The site on this target, an RNA polymerase sigma-70 domain-containing protein from Pseudomonadota, posed a mixed chemical problem: a broad, mostly helical surface with greasy side chains to be buried, and acidic, basic and amide groups among them that needed partners or water. The starting binder was a 75-residue design with three helices.

Target: MNSLTLANLCPNRDLNAYIAAVYQMPMLSKEEEKQLAEDLFQKGDLESAQKLVLAHLRVVVSVSRQYLSYGLSQADIIQEGNVGLMKAVRRFDPANGARLFSFAIHWIKAEIHEFILRNWKIVKVATTKAQRKLFLTYDL

Starting binder: DEEEELLEELRQRFLDQLSDDDAMRRFMREVFRVLESAGLENASEAAELLRELISEYFDRIKEEVEEEMEEEEEQ

Predicted starting complex, target first:
Amino acid sequence: MNSLTLANLCPNRDLNAYIAAVYQMPMLSKEEEKQLAEDLFQKGDLESAQKLVLAHLRVVVSVSRQYLSYGLSQADIIQEGNVGLMKAVRRFDPANGARLFSFAIHWIKAEIHEFILRNWKIVKVATTKAQRKLFLTYDL
Amino acid sequence: DEEEELLEELRQRFLDQLSDDDAMRRFMREVFRVLESAGLENASEAAELLRELISEYFDRIKEEVEEEMEEEEEQ
């Protein structure tokens, strides 16, 4: 159900509208994804790239939730994750048999990790368990 | 085959434009700002607007690539 009505003064602001929109986007079947990826890879069809991106924005939102403990805004984390998604879409070769989701998650996490490393101030709030995991190994 | 070569060049240029990280960052900030300011009543309206914004982003990439190719042909 929608939570966008009148609540107006949401502390998380614009993010609720974005997240709601993202989860409204249709998911792609394996066959639909393969066809779109082939059209992009072989023909450079940007409409296909657009559809692939729209269907996978939810992956970025979901992954971003794993990084909320670092004290950086979720909007910024999503922004960087979407950069990773674009890199994945650009590089995805459908002939390998993998789903775009499985390929993209590595690029999404890599960009978020780089953002955290560049922008995370090591203050007392940031000296928690999160520091142990920020070694750029991408294990998590 | 000239058609296949043109398509491959177009594909590479589209892929290069998709790699502009700063453009994507600026775009996402605008998306968040527009969705916040639009006075939307439900998720369906937000989805329609997001789809339009994403479509405009990719249309701009297409226009830039086509303009670059036209300029190179004119020499």
């Amino acid at each position: 159900m929608n939570s966008l009505t009148l609540a107006n003064l949401c502390p998380n602001r614009d993010l609720n509208a974005y997240i709601a929109a993202v989860y409204q986007m249709p998911m792609l079947s394996k066959e639909e994804e393969k066809q779109l990826a082939e059209d992009l890879f072989q023909k450079g069809d940007l409409e296909s790239a657009q559809k692939l991106v729209l269907a996978h924005l939810r992956v970025v939102v979901s992954v971003s939730r794993q990084y909320l403990s670092y004290g950086l805004s979720q909007a910024d984390i999503i922004q960087e994750g979407n950069v990773g998604l674009m890199k994945a879409v650009r590089r995805f070769d459908p002939a390998n048999g993998a789903r775009l989701f499985s390929f993209a998650i590595h690029w999404i996490k890599a960009e978020i990790h780089e953002f955290i490393l560049r922008n995370w101030k090591i203050v007392k709030v940031a000296t928690t368990k999160a520091q142990r995991k920020l070694f750029l190994t991408y294990d998590l | 085959d000239e058609e296949e070569e043109l398509l491959e060049e177009l594909r590479q240029r589209f892929l290069d434009q998709l790699s502009d990280d700063d453009a994507m960052r600026r775009f996402m900030r605008e998306v968040f700002r527009v969705l916040e300011s639009a006075g939307l009543e439900n998720a369906s309206e937000a989805a329609e607007l997001l789809r339009e914004l994403i479509s405009e982003y990719f249309d701009r990439i297409k226009e830039e690539v086509e303009e670059e190719m036209e300029e190179e042909e004119e020499q």

All structures and binding outcomes here were computed predictions, not measurements. Each variant was built on, and compared with, the best design so far, called the baseline.

## Variant 1

With lysine in place of Arg11, valine in place of Met24 and phenylalanine in place of Met28, the binder was predicted to bind more strongly than the starting design. Lys11 kept the hydrogen bond to the backbone of target Phe41, and Val24 still lay against target Val83 and Met86. Phe28 reached target Leu57, which the methionine had not. That hydrophobic contact may have helped, but no edit was tested alone. All three entered the baseline.

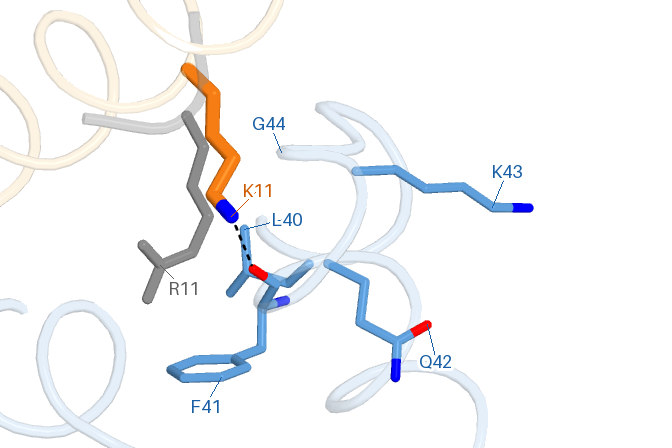
Lysine in place of Arg11 near target Phe41 and Gly44, with the old side chain gray, the new one orange and target residues blue. Throughout, dashed lines are the polar contacts of just the one model drawn; the discussion ignores those that don't recur across predictions.

## Variant 2

Once glutamine replaced Phe28, valine replaced Phe32 and phenylalanine replaced Arg51, predicted binding became far looser. No reliable complex emerged, so there were no new contacts to read. The two lost rings had covered target Leu57, Leu15, Tyr18 and Ile78, and removing both plausibly cost too much buried surface.

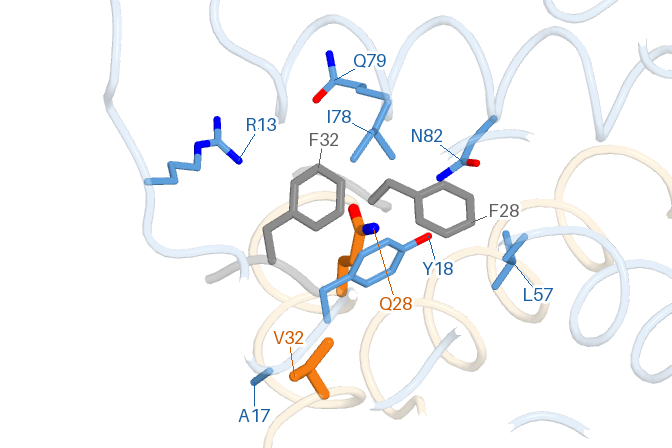
Valine and glutamine in place of Phe32 and Phe28 near target Tyr18 and Leu57, overlaid on the baseline pose.

## Variant 3

Introduced together, methionine in place of Leu35, isoleucine in place of Ala47 and tyrosine in place of Phe58 lowered the predicted affinity. Met35 and Ile47 added contacts with target Ala17 and Met25, respectively, and Tyr58 kept the old ring's partners. A hydroxyl in those largely nonpolar surroundings may have been costly, though the contacts gave no clear cause.

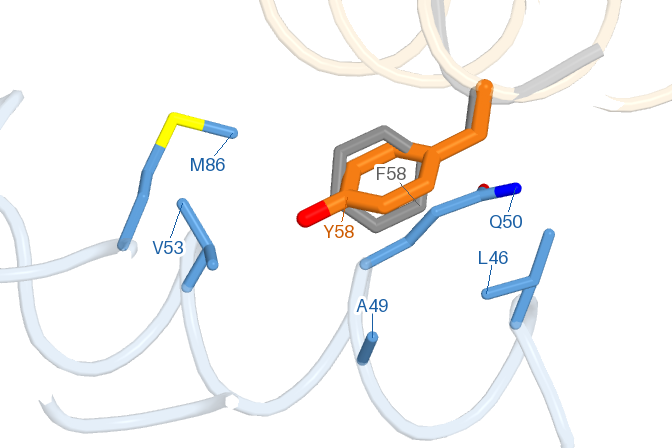
Tyrosine in place of Phe58 near target Leu46, Ala49 and Met86.

## Variant 4

Adding leucine in place of both Ser19 and Val24, with tryptophan in place of Arg29, was expected to weaken binding. Leu24 gained no partners, and Trp29 made a backbone hydrogen bond with target Gln79. Leu19 kept target Arg90 but lost Lys87, perhaps because a larger side chain fitted poorly there.

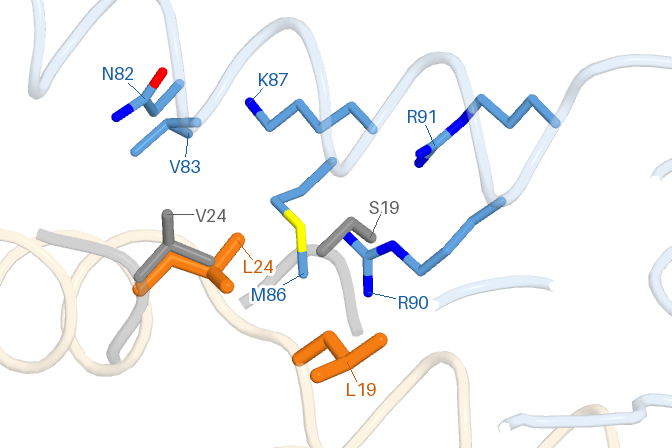
Leucines in place of Val24 and Ser19 near target Val83, Met86 and Arg90.

## Variant 5

According to the prediction, tryptophan in place of Asp16 and tyrosines in place of Leu50 and Ser55 made the binder far worse at holding the target. The salt bridge from position 16 to target Arg90 disappeared. Tyr50 hydrogen-bonded to target Tyr18 but lost Ala21, while Tyr55 leaned on target Gln50. The new contacts apparently could not repay the lost charge pair and altered packing.

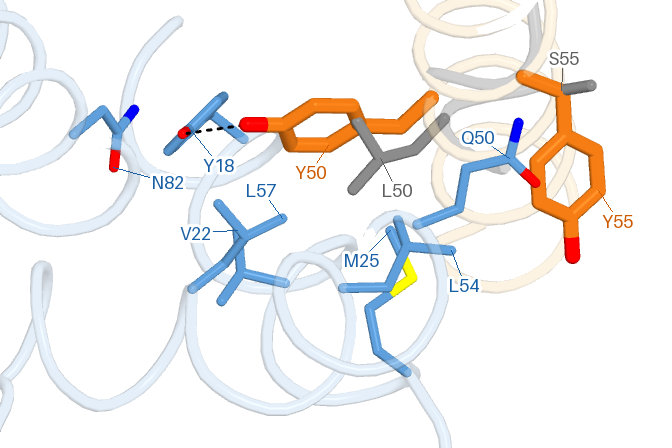
Tyrosines in place of Leu50 and Ser55 near target Tyr18, Met25 and Gln50.

## Variant 6

The variant with asparagine in place of Ser19, leucine in place of Glu36 and glutamine in place of Arg51 was modelled as a much weaker binder. Positions 36 and 51 kept their partners. Asn19 lost target Lys87, and binder Leu15 lost target Leu40, but such modest changes did not explain so large a drop.

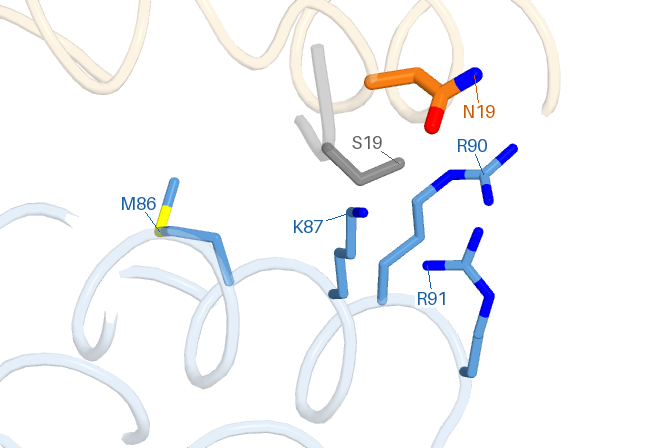
Asparagine in place of Ser19 near target Lys87 and Arg90.

## Variant 7

With tyrosine in place of Ser19, glutamine in place of Arg29 and aspartate in place of Phe32, the binder was expected to bind more weakly than the baseline. Gln29 gained a hydrogen bond to target Gln79, while Tyr19 traded target Lys87 for Met86. Asp32 only grazed the patch that the ring had covered, and a short, charged side chain probably suited it poorly.

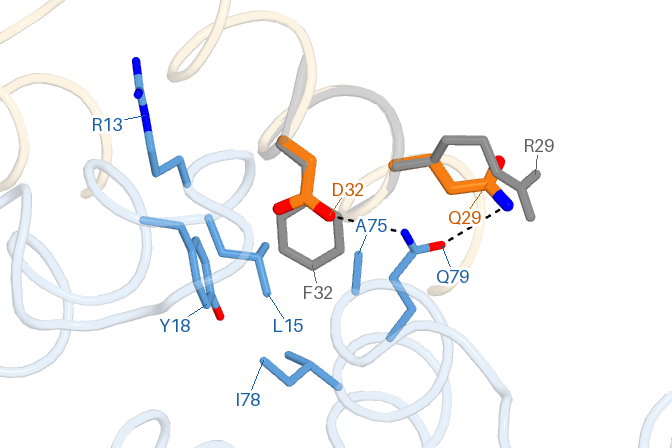
Aspartate and glutamine in place of Phe32 and Arg29 near target Tyr18 and Gln79.

## Variant 8

After methionine replaced Leu18, arginine replaced Phe32 and leucine replaced Ile54, the binder was predicted to bind about as before. Binder Met18 and Leu54 picked up target Val89 and Val53, respectively. Arg32 lost target Leu15 and Ile78 but still lay against Tyr18 and Ala75, and it hydrogen-bonded to Gln79. Its long aliphatic stem may have partly stood in for the ring. The baseline was kept.

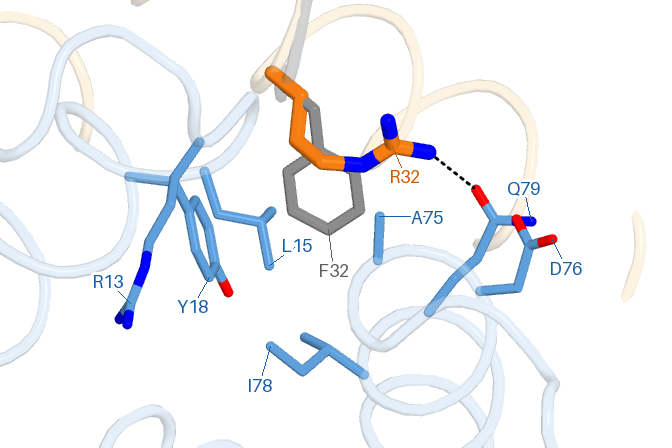
Arginine in place of Phe32 near target Tyr18, Ala75 and Gln79.

## Variant 9

Tyrosines in place of Leu15 and Ala47, with isoleucine in place of Leu50, severely compromised the predicted affinity. Tyr15 hydrogen-bonded to the backbone of target Leu40, and Tyr47 shifted toward target Met25 and Pro26. Ile50 lost target Ala21 and Val22, suggesting that shape mattered as well as hydrophobicity. Binder Asp16 also lost its salt bridge.

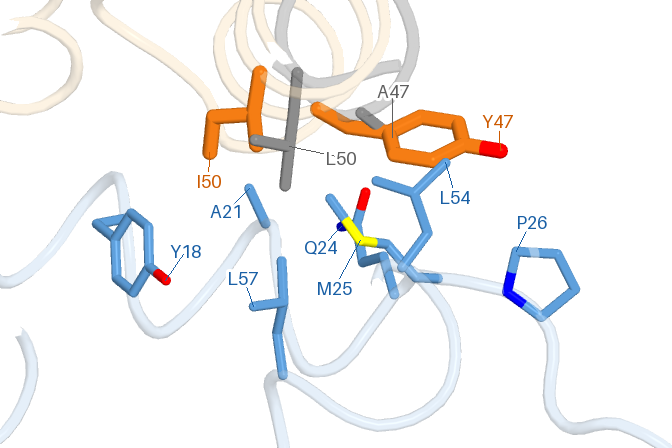
Isoleucine and tyrosine in place of Leu50 and Ala47 near target Tyr18, Ala21 and Met25.

## Variant 10

Adding phenylalanine in place of Leu15, serine in place of Asp21 and proline in place of Leu50 was predicted to make binding far weaker. Phe15 reached target Val89, but Ser21 gave up the salt bridge to target Lys87. Pro50 kept only target Ala21, and a proline would probably also have strained the third helix.

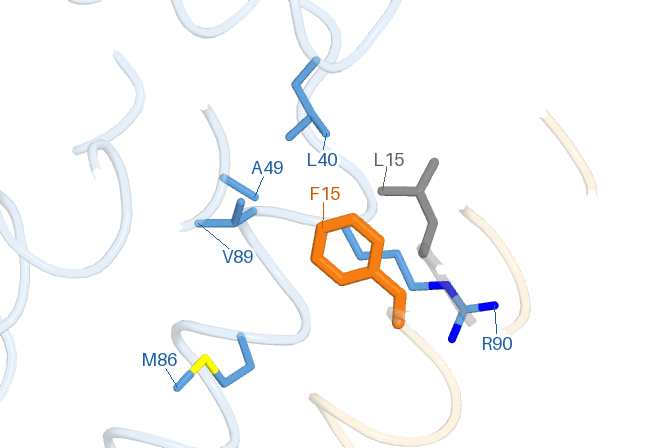
Phenylalanine in place of Leu15 near target Leu40, Val89 and Arg90.

## Variant 11

In the prediction, alanine in place of Ser19 and glutamines in place of Ser44 and Arg51 made the binder better at holding the target. Ala19 kept target Lys87 and Arg90 and added Met86, while binder Phe28 and Phe58 gained target Met86 and Val53, respectively. Gln44 hardly touched the target, and Gln51 kept the arginine's partners. Small, helix-favoring alanine may have let the surfaces settle closer, although its share was not isolated. All three edits joined the baseline.

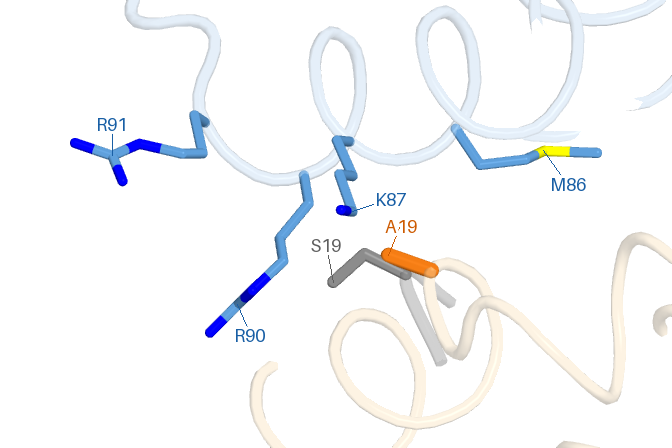
Alanine in place of Ser19 near target Met86, Lys87 and Arg90.

## Variant 12

The variant with methionine in place of Leu18, proline in place of Asp21 and leucine in place of Ile54 was modelled as a roughly equal binder. Met18 traded target Met86 for Ala49 and Val89, and binder Leu54 again reached target Val53. Pro21 lost the salt bridge to target Lys87 but also removed a negative charge near target Glu111, so the effects may have offset each other. These edits were not retained.

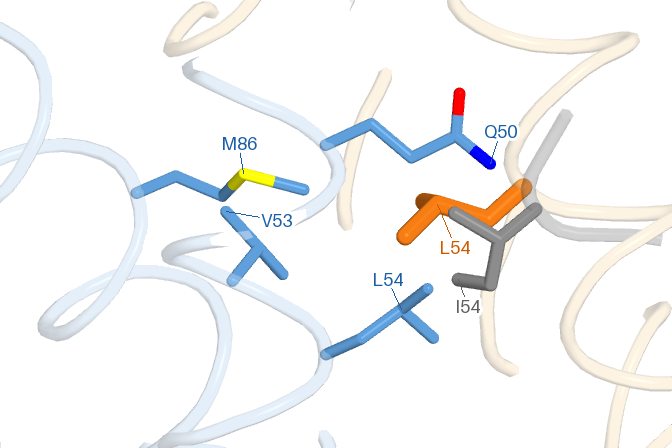
Leucine in place of Ile54 near target Gln50, Val53 and Leu54.

## Variant 13

With lysine in place of Leu15, methionine in place of Leu18 and arginine in place of Phe32, predicted binding fell far below the baseline. The last two edits had been tolerated in variant 8, so suspicion fell on Lys15, which lost target Leu40 and put a positive charge beside target Arg90. However, the background differed, and Arg32 lacked its hydrogen bond this time.

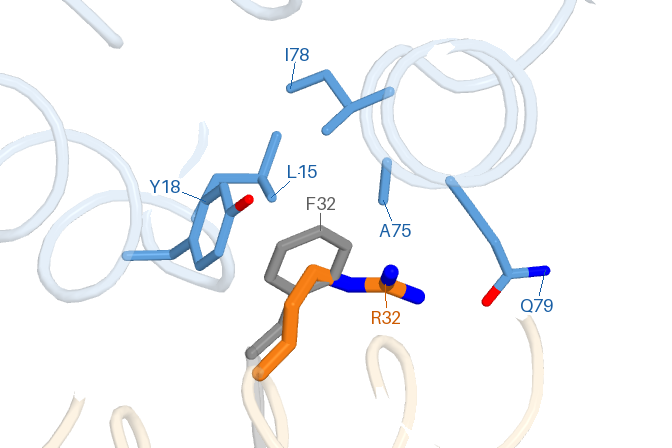
Arginine in place of Phe32 near target Tyr18 and Ala75.

## Variant 14

Once proline replaced Asp16, serine replaced Ala43 and phenylalanine replaced Leu50, the binder was expected to hold far more loosely. It could not be placed with confidence. Proline could not pair with target Arg90, serine brought a hydroxyl toward target Ala20, and the ring may have crowded the leucine's niche.

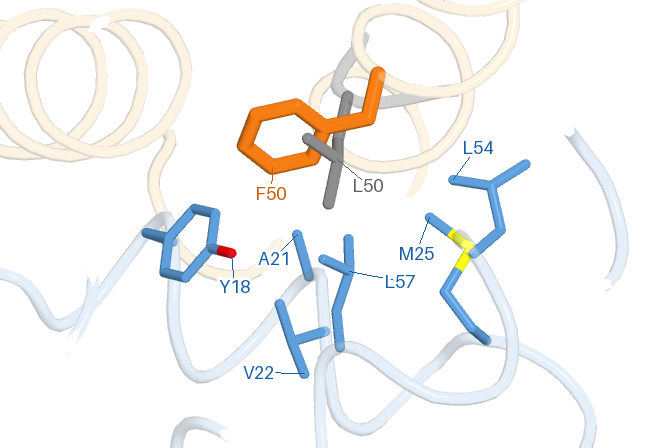
Phenylalanine in place of Leu50 near target Tyr18, Val22 and Met25, overlaid on the baseline pose.

## Variant 15

Phenylalanines in place of Leu15 and Leu18, with alanine in place of Leu35, sharply reduced the computed affinity. Phe15 kept the leucine's partners, but Phe18 left target Met86 for Val89 and Arg90. Ala35 no longer reached target Ala17 or Tyr18. Added bulk on the first helix and a gap on the second could both have contributed.

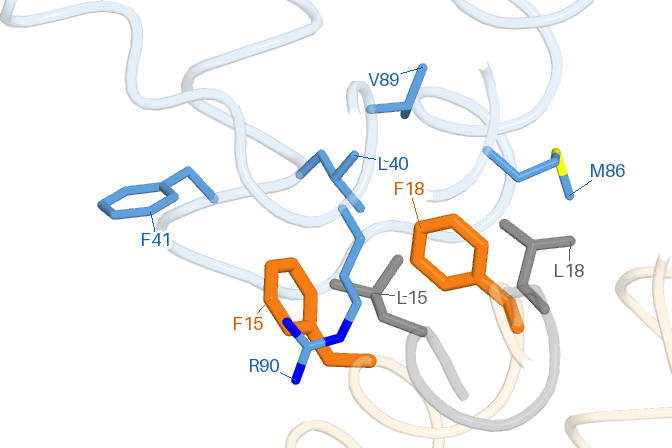
Phenylalanines in place of Leu15 and Leu18 near target Leu40, Met86 and Arg90.

## Variant 16

Adding tyrosines in place of Phe28 and Phe32, with glutamate in place of Ala46, was expected to weaken binding greatly. Tyr28 lost target Met86, and Tyr32 lost target Ile78 while gaining backbone hydrogen bonds to Ala75 and Gln79. Glu46 still faced target Ala17 and Ala21, whose methyl groups offered nothing to offset a charge, a plausible penalty.

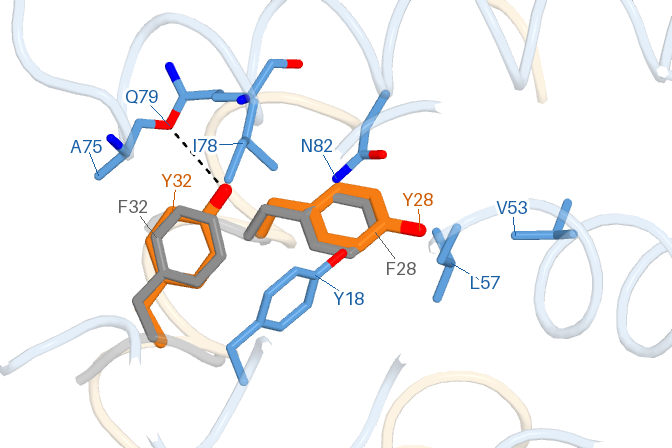
Tyrosines in place of Phe32 and Phe28 near target Tyr18, Leu57 and Ile78.

## Variant 17

According to the prediction, phenylalanine in place of Leu15, arginine in place of Glu36 and valine in place of Ala46 left the binder much worse at holding the target. Arg36 formed a salt bridge with target Asp14 but lost the hydrogen bond to the backbone of Ala17. Phe15 and Val46 kept their partners, yet binder Asp16 lost its salt bridge and binder Leu18 lost target Met86, perhaps through crowding.

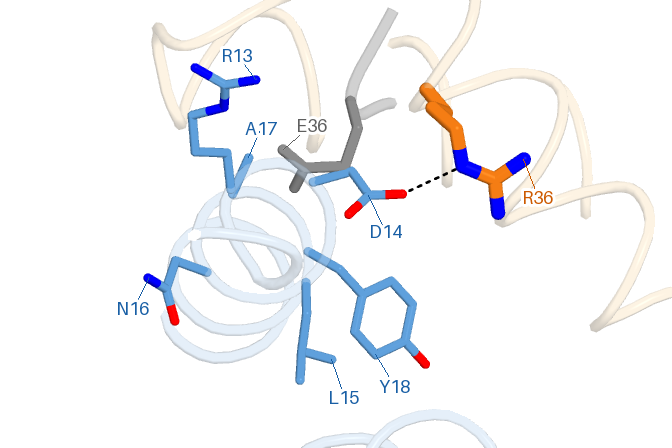
Arginine in place of Glu36 near target Asp14 and Ala17.

## Variant 18

The variant with methionine in place of Phe28, tyrosine in place of Arg29 and histidine in place of Glu36 was predicted to be about as effective as the baseline. Met28 lost target Leu57 and Met86 but gained Gln79, and Tyr29 stayed peripheral. His36 hydrogen-bonded to target Asp14 and the backbone of Ala7, possibly compensating for the lost packing. The baseline stood.

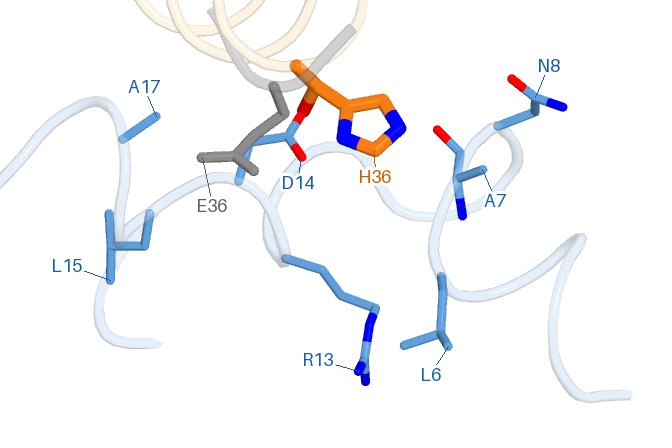
Histidine in place of Glu36 near target Ala7 and Asp14.

## Variant 19

With tryptophan in place of Arg25, lysine in place of Glu36 and methionine in place of Ala46, the binder was expected to bind far more weakly. No dependable pose was found. Tryptophan could not reproduce the salt bridge to target Glu80, and methionine may have been too large against target Ala17 and Ala21.

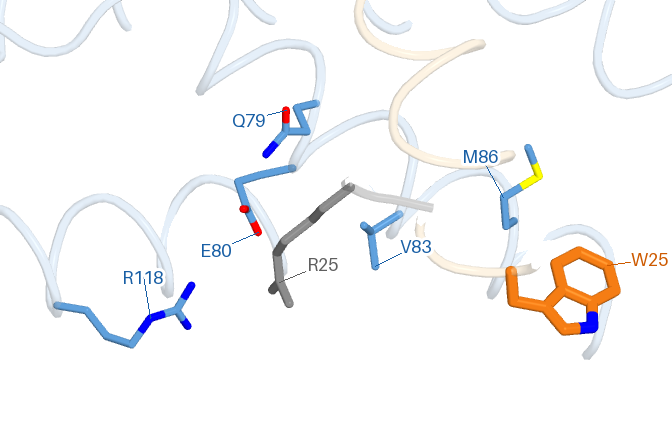
Tryptophan in place of Arg25 near target Gln79 and Glu80, overlaid on the baseline pose.

## The best design and what the target wanted

The best design was variant 11, carrying Lys11, Ala19, Val24, Phe28, Gln44 and Gln51. Its modelled interface was confident, and its predicted binding was far better than that of the starting design.

Final binder: DEEEELLEELKQRFLDQLADDDAVRRFFREVFRVLESAGLENAQEAAELLQELISEYFDRIKEEVEEEMEEEEEQ

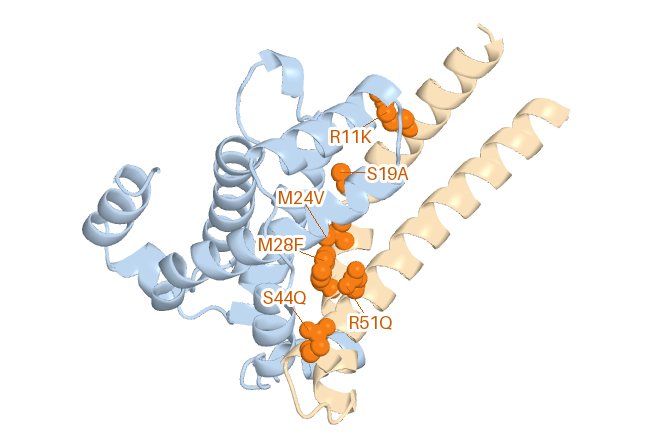
The final complex, with the target pale blue, the binder pale orange and side chains that differ from the start as orange spheres.

Because edits always came in groups, preferences at single positions remained inferences. The predictions favored a closely fitted hydrophobic face: binder Leu15 against target Leu40, Val24 and Phe28 around target Met86, Phe32 and Leu35 on target Tyr18, Leu50 against target Ala21, Val22 and Met25, and Phe58 by target Ala49 and Val53. Small side chains seemed best at binder positions 19 and 46. Among polar contacts, the predictions favored keeping binder Asp16 paired with target Arg90 and, on thinner evidence, binder Arg25 with target Glu80.

There was some latitude, since binder Met18, Pro21, Met28, Tyr29, Arg32, His36 and Leu54 each appeared in a variant with little predicted change. By contrast, every variant that replaced binder Leu15, Asp16, Ala46 or Leu50 fared far worse. The predictions favored leaving those four alone, avoiding anything larger than serine at position 19, and not trading snug nonpolar packing for an extra hydrogen bond.